# Mutating a minibinder against a TfoX N-terminal domain protein

The target is a TfoX N-terminal domain-containing protein from Terriglobia.

Target sequence: MPNKKEYLEFVTDWLAPLGEISERGMMGGHVLYCDGVVFALVANNVLYLKADDVTRPRFEALGLGPFRPFPDNPGTMQFHLPPAEFFEDSEVMEEWGWAAVEVGRRAQAKRKPKGPRGRKKK

Starting binder: SEEEVLKKVDKLVEEDDYKGAFEVLFSVSDEELKSKVFRRMVKYKIERARINKKEAIEKLFEKGLKEFADALGLDDEDIKQFFKIFEKELEKNQ

A model of the two together, with the target as the first chain:
Amino acid sequence: MPNKKEYLEFVTDWLAPLGEISERGMMGGHVLYCDGVVFALVANNVLYLKADDVTRPRFEALGLGPFRPFPDNPGTMQFHLPPAEFFEDSEVMEEWGWAAVEVGRRAQAKRKPKGPRGRKKK
Amino acid sequence: SEEEVLKKVDKLVEEDDYKGAFEVLFSVSDEELKSKVFRRMVKYKIERARINKKEAIEKLFEKGLKEFADALGLDDEDIKQFFKIFEKELEKNQ
Repeated sequence: MPNKKEYLEFVTDWLAPLGEISERGMMGGHVLYCDGVVFALVANNVLYLKADDVTRPRFEALGLGPFRPFPDNPGTMQFHLPPAEFFEDSEVMEEWGWAAVEVGRRAQAKRKPKGPRGRKKK
Repeated sequence: SEEEVLKKVDKLVEEDDYKGAFEVLFSVSDEELKSKVFRRMVKYKIERARINKKEAIEKLFEKGLKEFADALGLDDEDIKQFFKIFEKELEKNQ
């Protein structure tokens, strides 16, 4: 099921306290950016938050499963369901949303420099 | 539409714009169309380069998926996960 425009607008409006939210098409859905940093994706009208080795245990402890790009394929990506209160409590949204942005920033710091806009330069 | 997507992908692959082809592929929400587009890219690469299926997939990943994933800001681990998922998906329908 494609992402509804109304859902994407709701999600981006809800996440706006984190920074400038933008999106790009990916995996039959959309990748979300906060100030140019990948931190989430939306697929099949469901939001998933980027995770890494630092944050994954928190998602797993709450049974918040990872995104599966293909239903019949066991492969998953490191983007996990947000907690139940995420769309009801702005403090929960900010806590978990910011953690996802930090994941994206750590990932960006590990990448090889791509040119003048890379953050690797002093 | 499916026809528009396939025509756009064909043009991008013909121009060796594999990054652009993956951008189109990832904009597709329909799973069957997405798989069809990816298999078409692989078939095209096999025919043009006269290589086996595995080699074609690896080259598409290096020339297209990796550059696309880098442009999206995805890290090396995300890219590895993409490789595994797509390789497995292609095997299911052969």

All structures and rankings here come from computational prediction, with no affinity ever measured.

## 1. F26Y and I85Y

The first variant is F26->Y/I85->Y. Binder F26 pairs its backbone with target M27 and G28, while I85 nestles among target P69, F70 and G75 through M77. It ranks lower than the start, with no reliable docking. An added hydroxyl or extra bulk may fit poorly, but either mutation could be responsible.

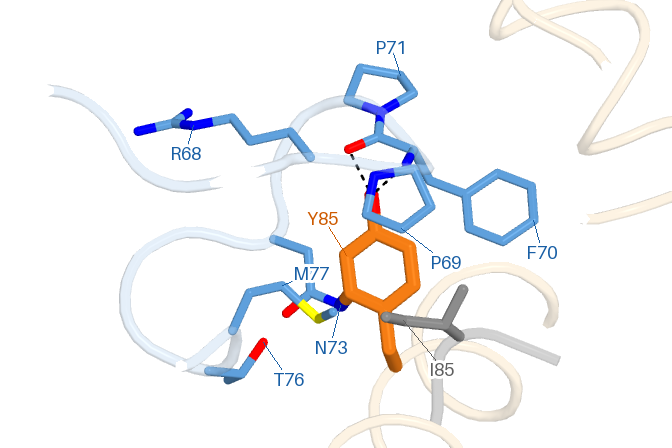
I85->Y near target P69, F70 and M77, with the old side chain gray, the new one orange and target residues blue. Throughout, dashed lines are the polar contacts of just the one model drawn; the text follows the consensus of the predictions, so the two can differ.

## 2. Positions 70 and 86

In D70->L/F86->D, the original aspartate grazes target R111 and K114, and the phenylalanine rests against target F70. Predicted binding weakens, and the pose is uncertain. Trading an aromatic contact for a carboxylate is a plausible cost.

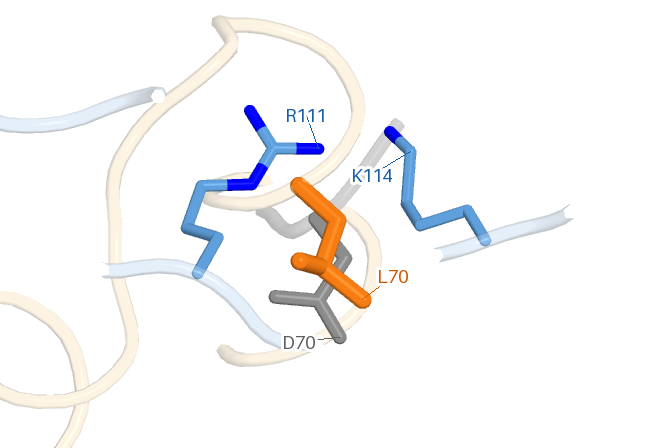
D70->L, overlaid on the earlier pose beside target R111 and K114.

## 3. Positions 31 and 32

E31->Y/E32->Y changes binder helix 3, where E31 touches target P71 and E32 has no steady partner. The variant ranks higher and becomes the incumbent. Y31 spreads across target F70, P71 and D72, and Y32 brushes that same aspartate. Broader packing and less negative charge may both help.

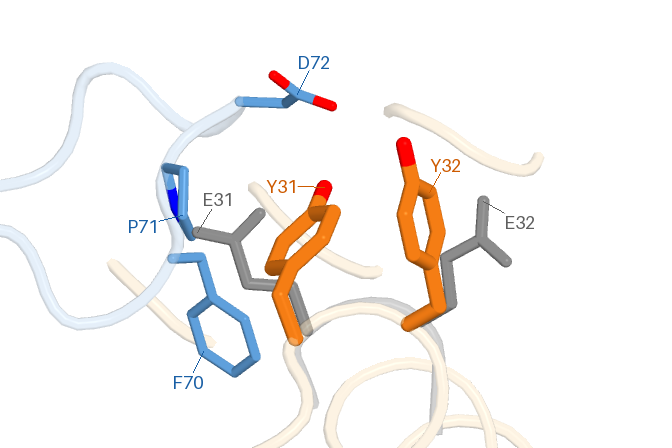
E31->Y/E32->Y by target F70, P71 and D72, with the old binder overlaid on the new pose.

## 4. Positions 77 and 89

E77->D/E89->D shortens acids in binder helix 5. E77 skims target Q78, while E89 lies against target F70 and hydrogen-bonds to N73. This pair ranks lower. No dependable pose emerges, though aspartate may lack the reach needed at position 89.

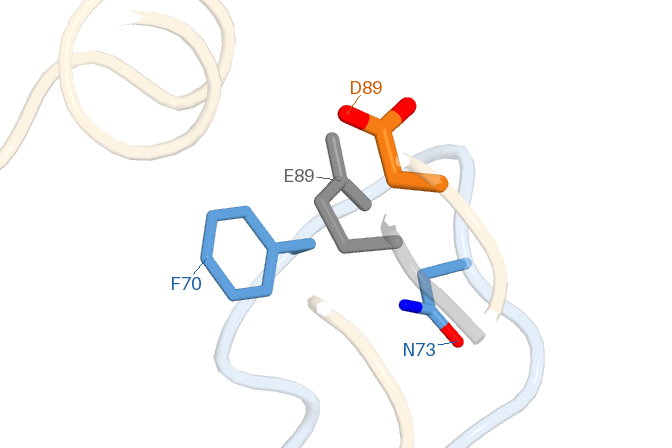
E89->D, overlaid on the earlier pose near target F70 and N73.

## 5. Position 89

E89->L alone replaces the glutamate touching target F70 and N73. It is predicted to bind more weakly and cannot be placed with confidence. Leucine offers packing but no side-chain hydrogen bond, suggesting that the polar tip matters.

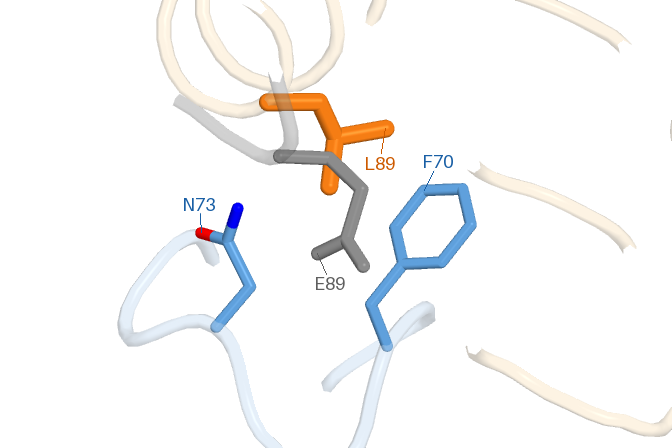
E89->L beside target F70 and N73.

## 6. Position 30

D30->N neutralizes a binder loop residue with no consistent target contact. The ranking is essentially unchanged, so the incumbent stays. The asparagine finds no partner either.

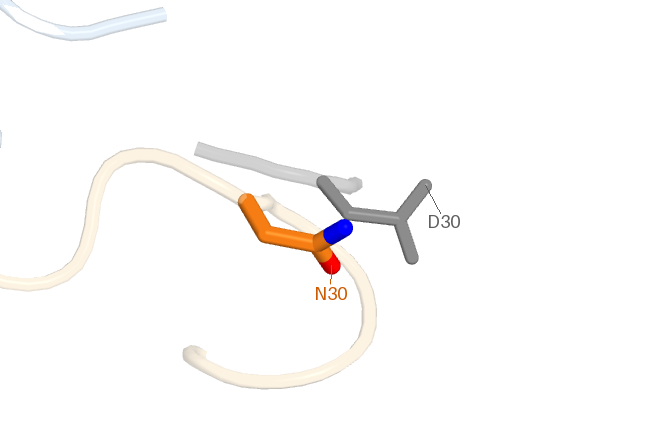
D30->N, with no target residue close enough to draw.

## 7. Positions 31 and 89

Y31->P/E89->Y removes the ring covering target F70 through D72, along with the glutamate bonded to target N73. The result ranks lower and lacks a trustworthy pose. Proline could disturb helix 3, although losing E89 might suffice.

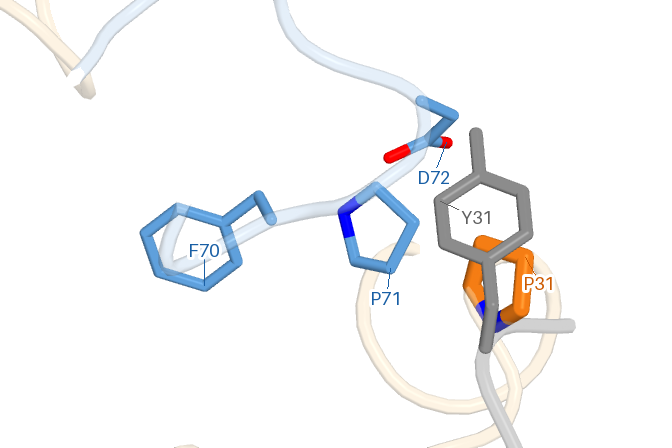
Y31->P against target F70, P71 and D72.

## 8. Positions 68 and 89

Next comes F68->L/E89->W. Binder F68 leans on target M26, and E89 still meets target F70 and N73. Binding is predicted to be weaker, with the docking unresolved. Leucine may cover the methionine less well, and tryptophan cannot mimic a carboxylate.

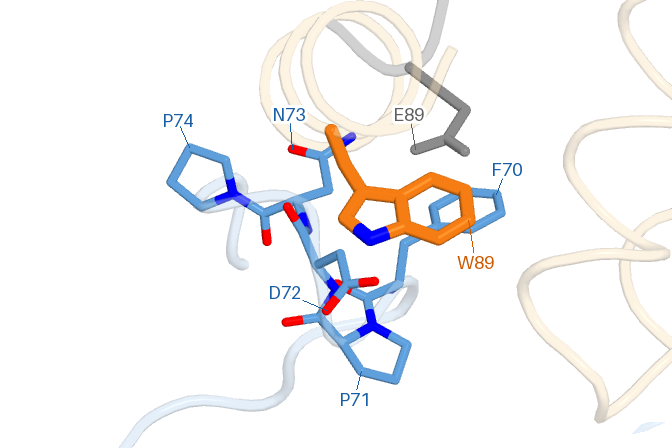
E89->W, overlaid on the earlier pose along target F70 through P74.

## 9. Positions 31 and 34

Y31->Q/K34->A trims binder side chains that both contact target F70. It ranks higher and takes over as incumbent. Q31 retains that contact, hydrogen-bonds to the backbone of target P69 and pairs its own backbone with target M27, which A34 also touches. Nearby, binder L25 and F26 gain packing on target M27 and M26 respectively, and binder V28 gains a backbone bond to target G28, although binder F82 leaves target M77. Smaller side chains probably let the backbones draw closer.

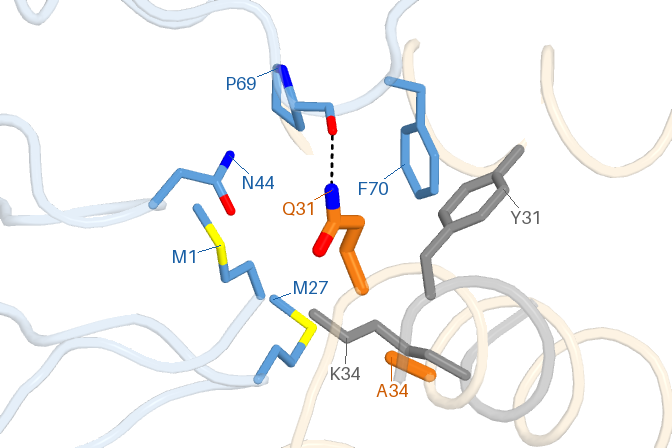
Y31->Q/K34->A near target M27, P69 and F70, with the old binder overlaid on the new pose.

## 10. Positions 29 and 88

S29->M/K88->S replaces a serine grazing target M27 and G28 and a lysine lying along target N73. It ranks below the incumbent. Binder M29 now contacts target G28, and S88 hydrogen-bonds to target N73. These gains may not repay the loss of lysine's length and charge.

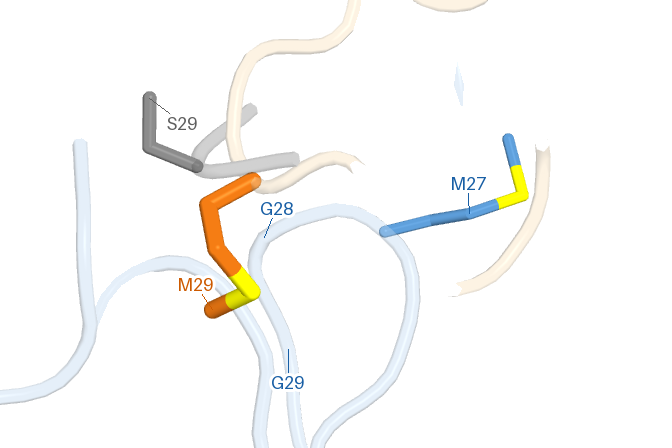
S29->M beside target M27, G28 and G29.

## 11. Position 30

D30->N returns, with binder D30 now lightly touching target M27 and G28. This time the variant is predicted to bind more tightly and is carried forward. N30 makes the same faint contacts, so they do not explain the gain. Shedding a charge may matter once the loop lies near the target.

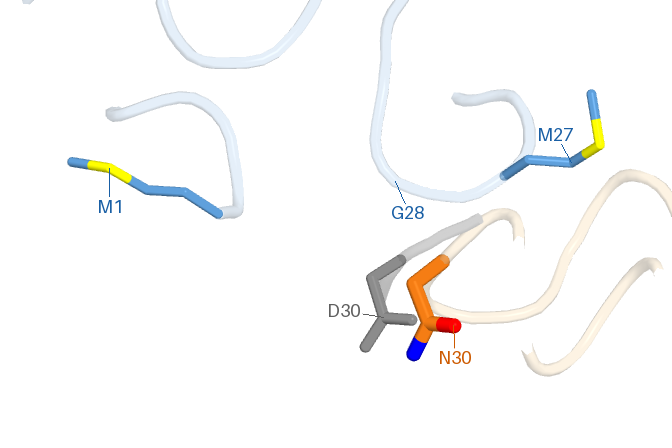
D30->N near target M1, M27 and G28.

## 12. Position 88

K88->E reverses the charge resting against target N73. The variant ranks far lower, even though E88 hydrogen-bonds to that asparagine and binder F82 regains target M77. As with serine, a hydrogen bond seems a poor substitute for lysine, and nearby target D72 may also repel the acid.

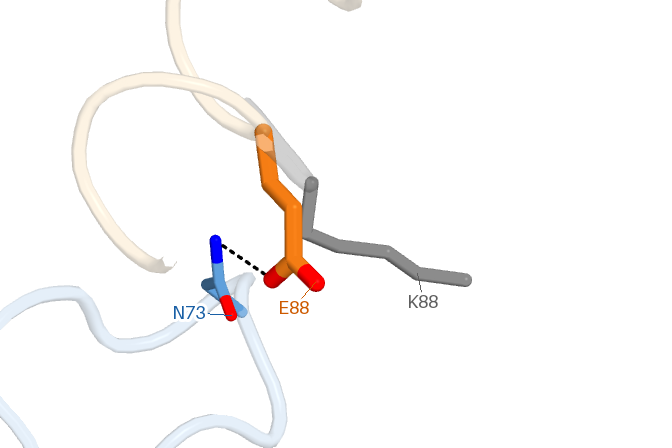
K88->E beside target N73.

## 13. Position 30

N30->Y enlarges a residue that only skims target M27 and G28. Predicted binding is weaker. The ring reaches target M1 and P2, while binder Q31 switches its hydrogen bond from target P69 to G28 and binder Q81 loses packing on target Q78. Engaging the target's N-terminus may pull the binder out of register.

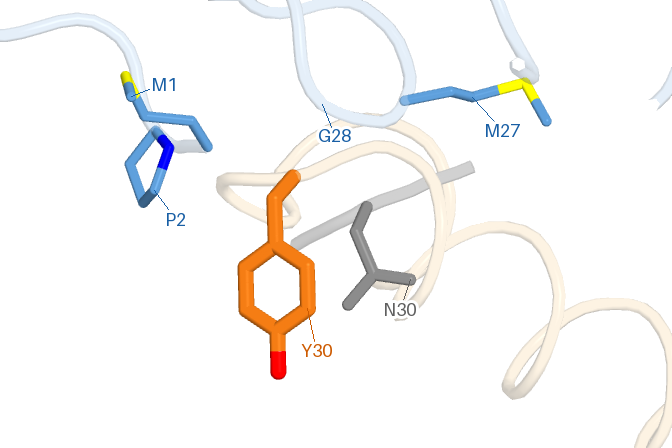
N30->Y among target M1, P2, M27 and G28.

## 14. Positions 23 and 72

In E23->S/L72->N, binder E23 has no steady contact, while L72 touches target R24 and bonds through its backbone to target Y33. The pair ranks lower. N72 keeps both contacts and adds a hydrogen bond to the arginine, so the contacts give no clear cause. Perhaps a neutral amide recovers too little for the hydrophobic surface lost.

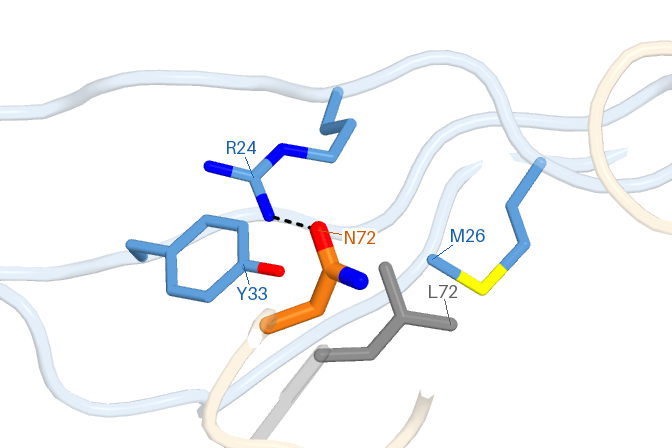
L72->N by target R24, M26 and Y33.

## 15. Positions 28 and 89

V28->L/E89->Y alters the valine whose backbone bonds to target G28 and the glutamate at target F70 and N73. It ranks far lower, with no convincing pose. Leucine may crowd the closely fitted loop, compounding the loss of E89.

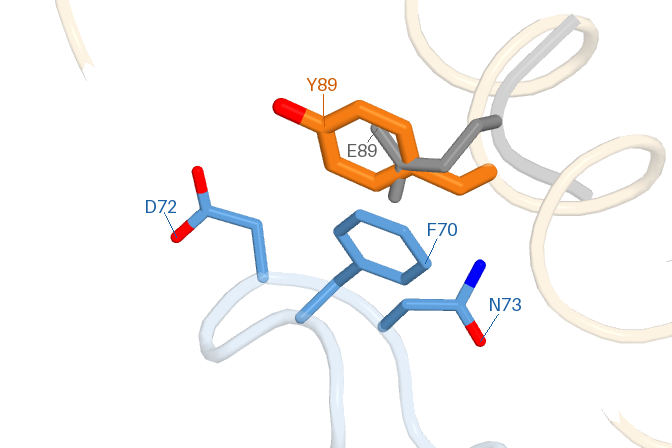
E89->Y near target F70, D72 and N73.

## 16. Positions 29 and 89

S29->T/E89->Q changes the serine brushing target M27 and G28 and the glutamate bonded to target N73. Predicted binding is much weaker. T29 grazes target P2 and G28, and Q89 keeps target F70 but loses the hydrogen bond. Binder S35 also leaves target F70, while binder D78 and F82 gain contacts. The missing carboxylate is a likely cause, though threonine may contribute.

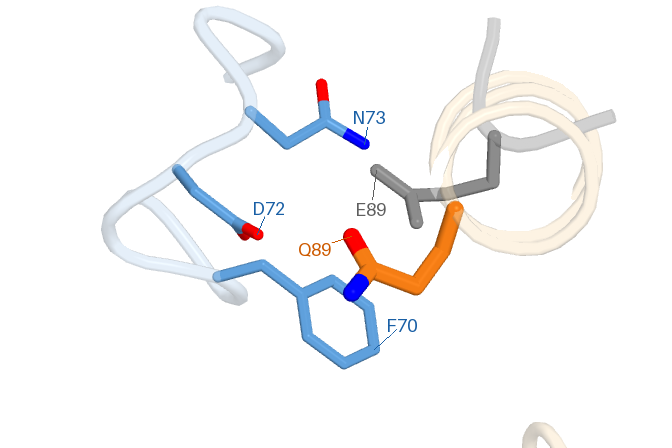
E89->Q beside target F70, D72 and N73.

## 17. Positions 57 and 72

I57->L/L72->E combines a position without steady target contact and the leucine at target R24 and Y33. The variant ranks higher and becomes the incumbent. E72 keeps those contacts, forms a salt bridge with target R24 and touches target M26. Binder F68 regains that methionine, while binder F86 loses target M27. Charge pairing is the likeliest explanation, although L57, still without a partner, could help indirectly.

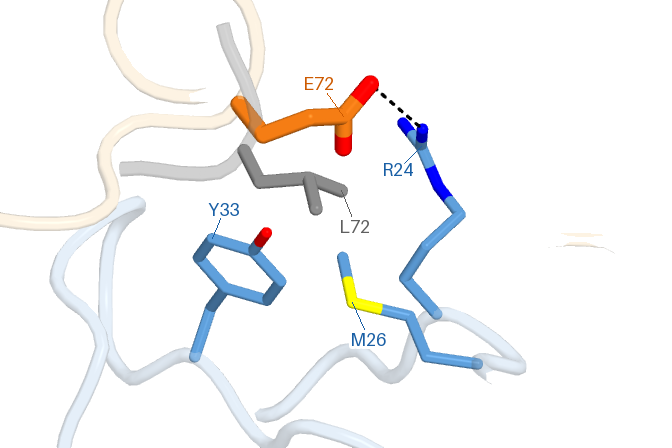
L72->E with target R24, M26 and Y33.

## 18. Positions 61 and 72

F61->Y/E72->K changes a phenylalanine with no regular target partner and the glutamate paired with target R24. It is predicted to bind far more weakly. Y61 remains unengaged, while K72 puts positive charge beside the arginine and, like binder F68, loses target M26. Repulsion replacing a salt bridge probably accounts for much of the drop.

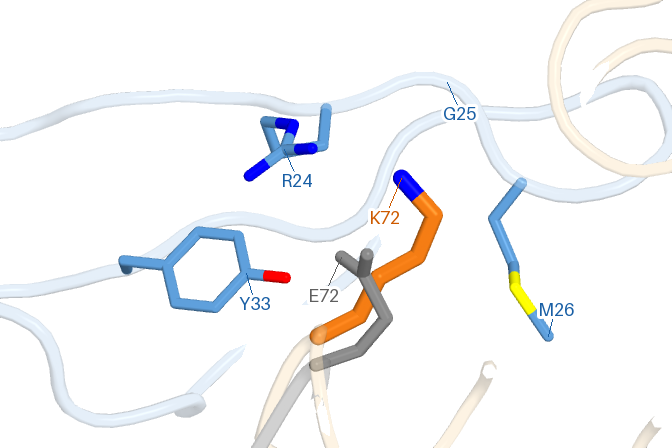
E72->K near target R24, G25, M26 and Y33.

## The final design and what the target favors

The best design is variant 17, which carries D30->N/E31->Q/E32->Y/K34->A/I57->L/L72->E. It ranks far higher than the start, and its interface is predicted with confidence.

Final binder: SEEEVLKKVDKLVEEDDYKGAFEVLFSVSNQYLASKVFRRMVKYKIERARINKKEALEKLFEKGLKEFADAEGLDDEDIKQFFKIFEKELEKNQ

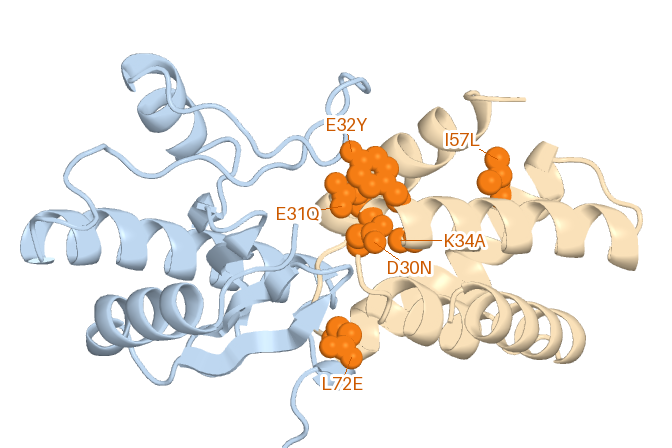
The final complex, with the target pale blue, the binder pale orange and side chains differing from the start as orange spheres.

The predictions favor a close backbone fit to target M27 and G28, supplied by binder F26, V28 and S29. That fit goes with a small A34, a neutral N30 and a Q31 that reaches the backbone of target P69.

They also favor nonpolar cover for the target's methionines and F70. Binder F26, F68 and F82 meet the methionines, binder Y32 and F86 meet the phenylalanine, and I85 sits in the target loop running from P69 to M77.

Around this core, the modelled interface pairs binder acids with target bases: E72 with R24, D75 and D78 with K50, and D70 with R111. At target D72 and N73, it uses binder K88, E89 and K92. Every variant replacing E89 ranks lower, despite its proximity to target D72, although only the leucine mutation is tested alone.

The predictions argue against positive charge at binder position 72, negative charge at 88 and a bulky ring at 30. Less certainly, they disfavor enlarging binder residues 28 and 29 or making the core more polar. An extra hydrogen bond does not by itself earn a higher rank.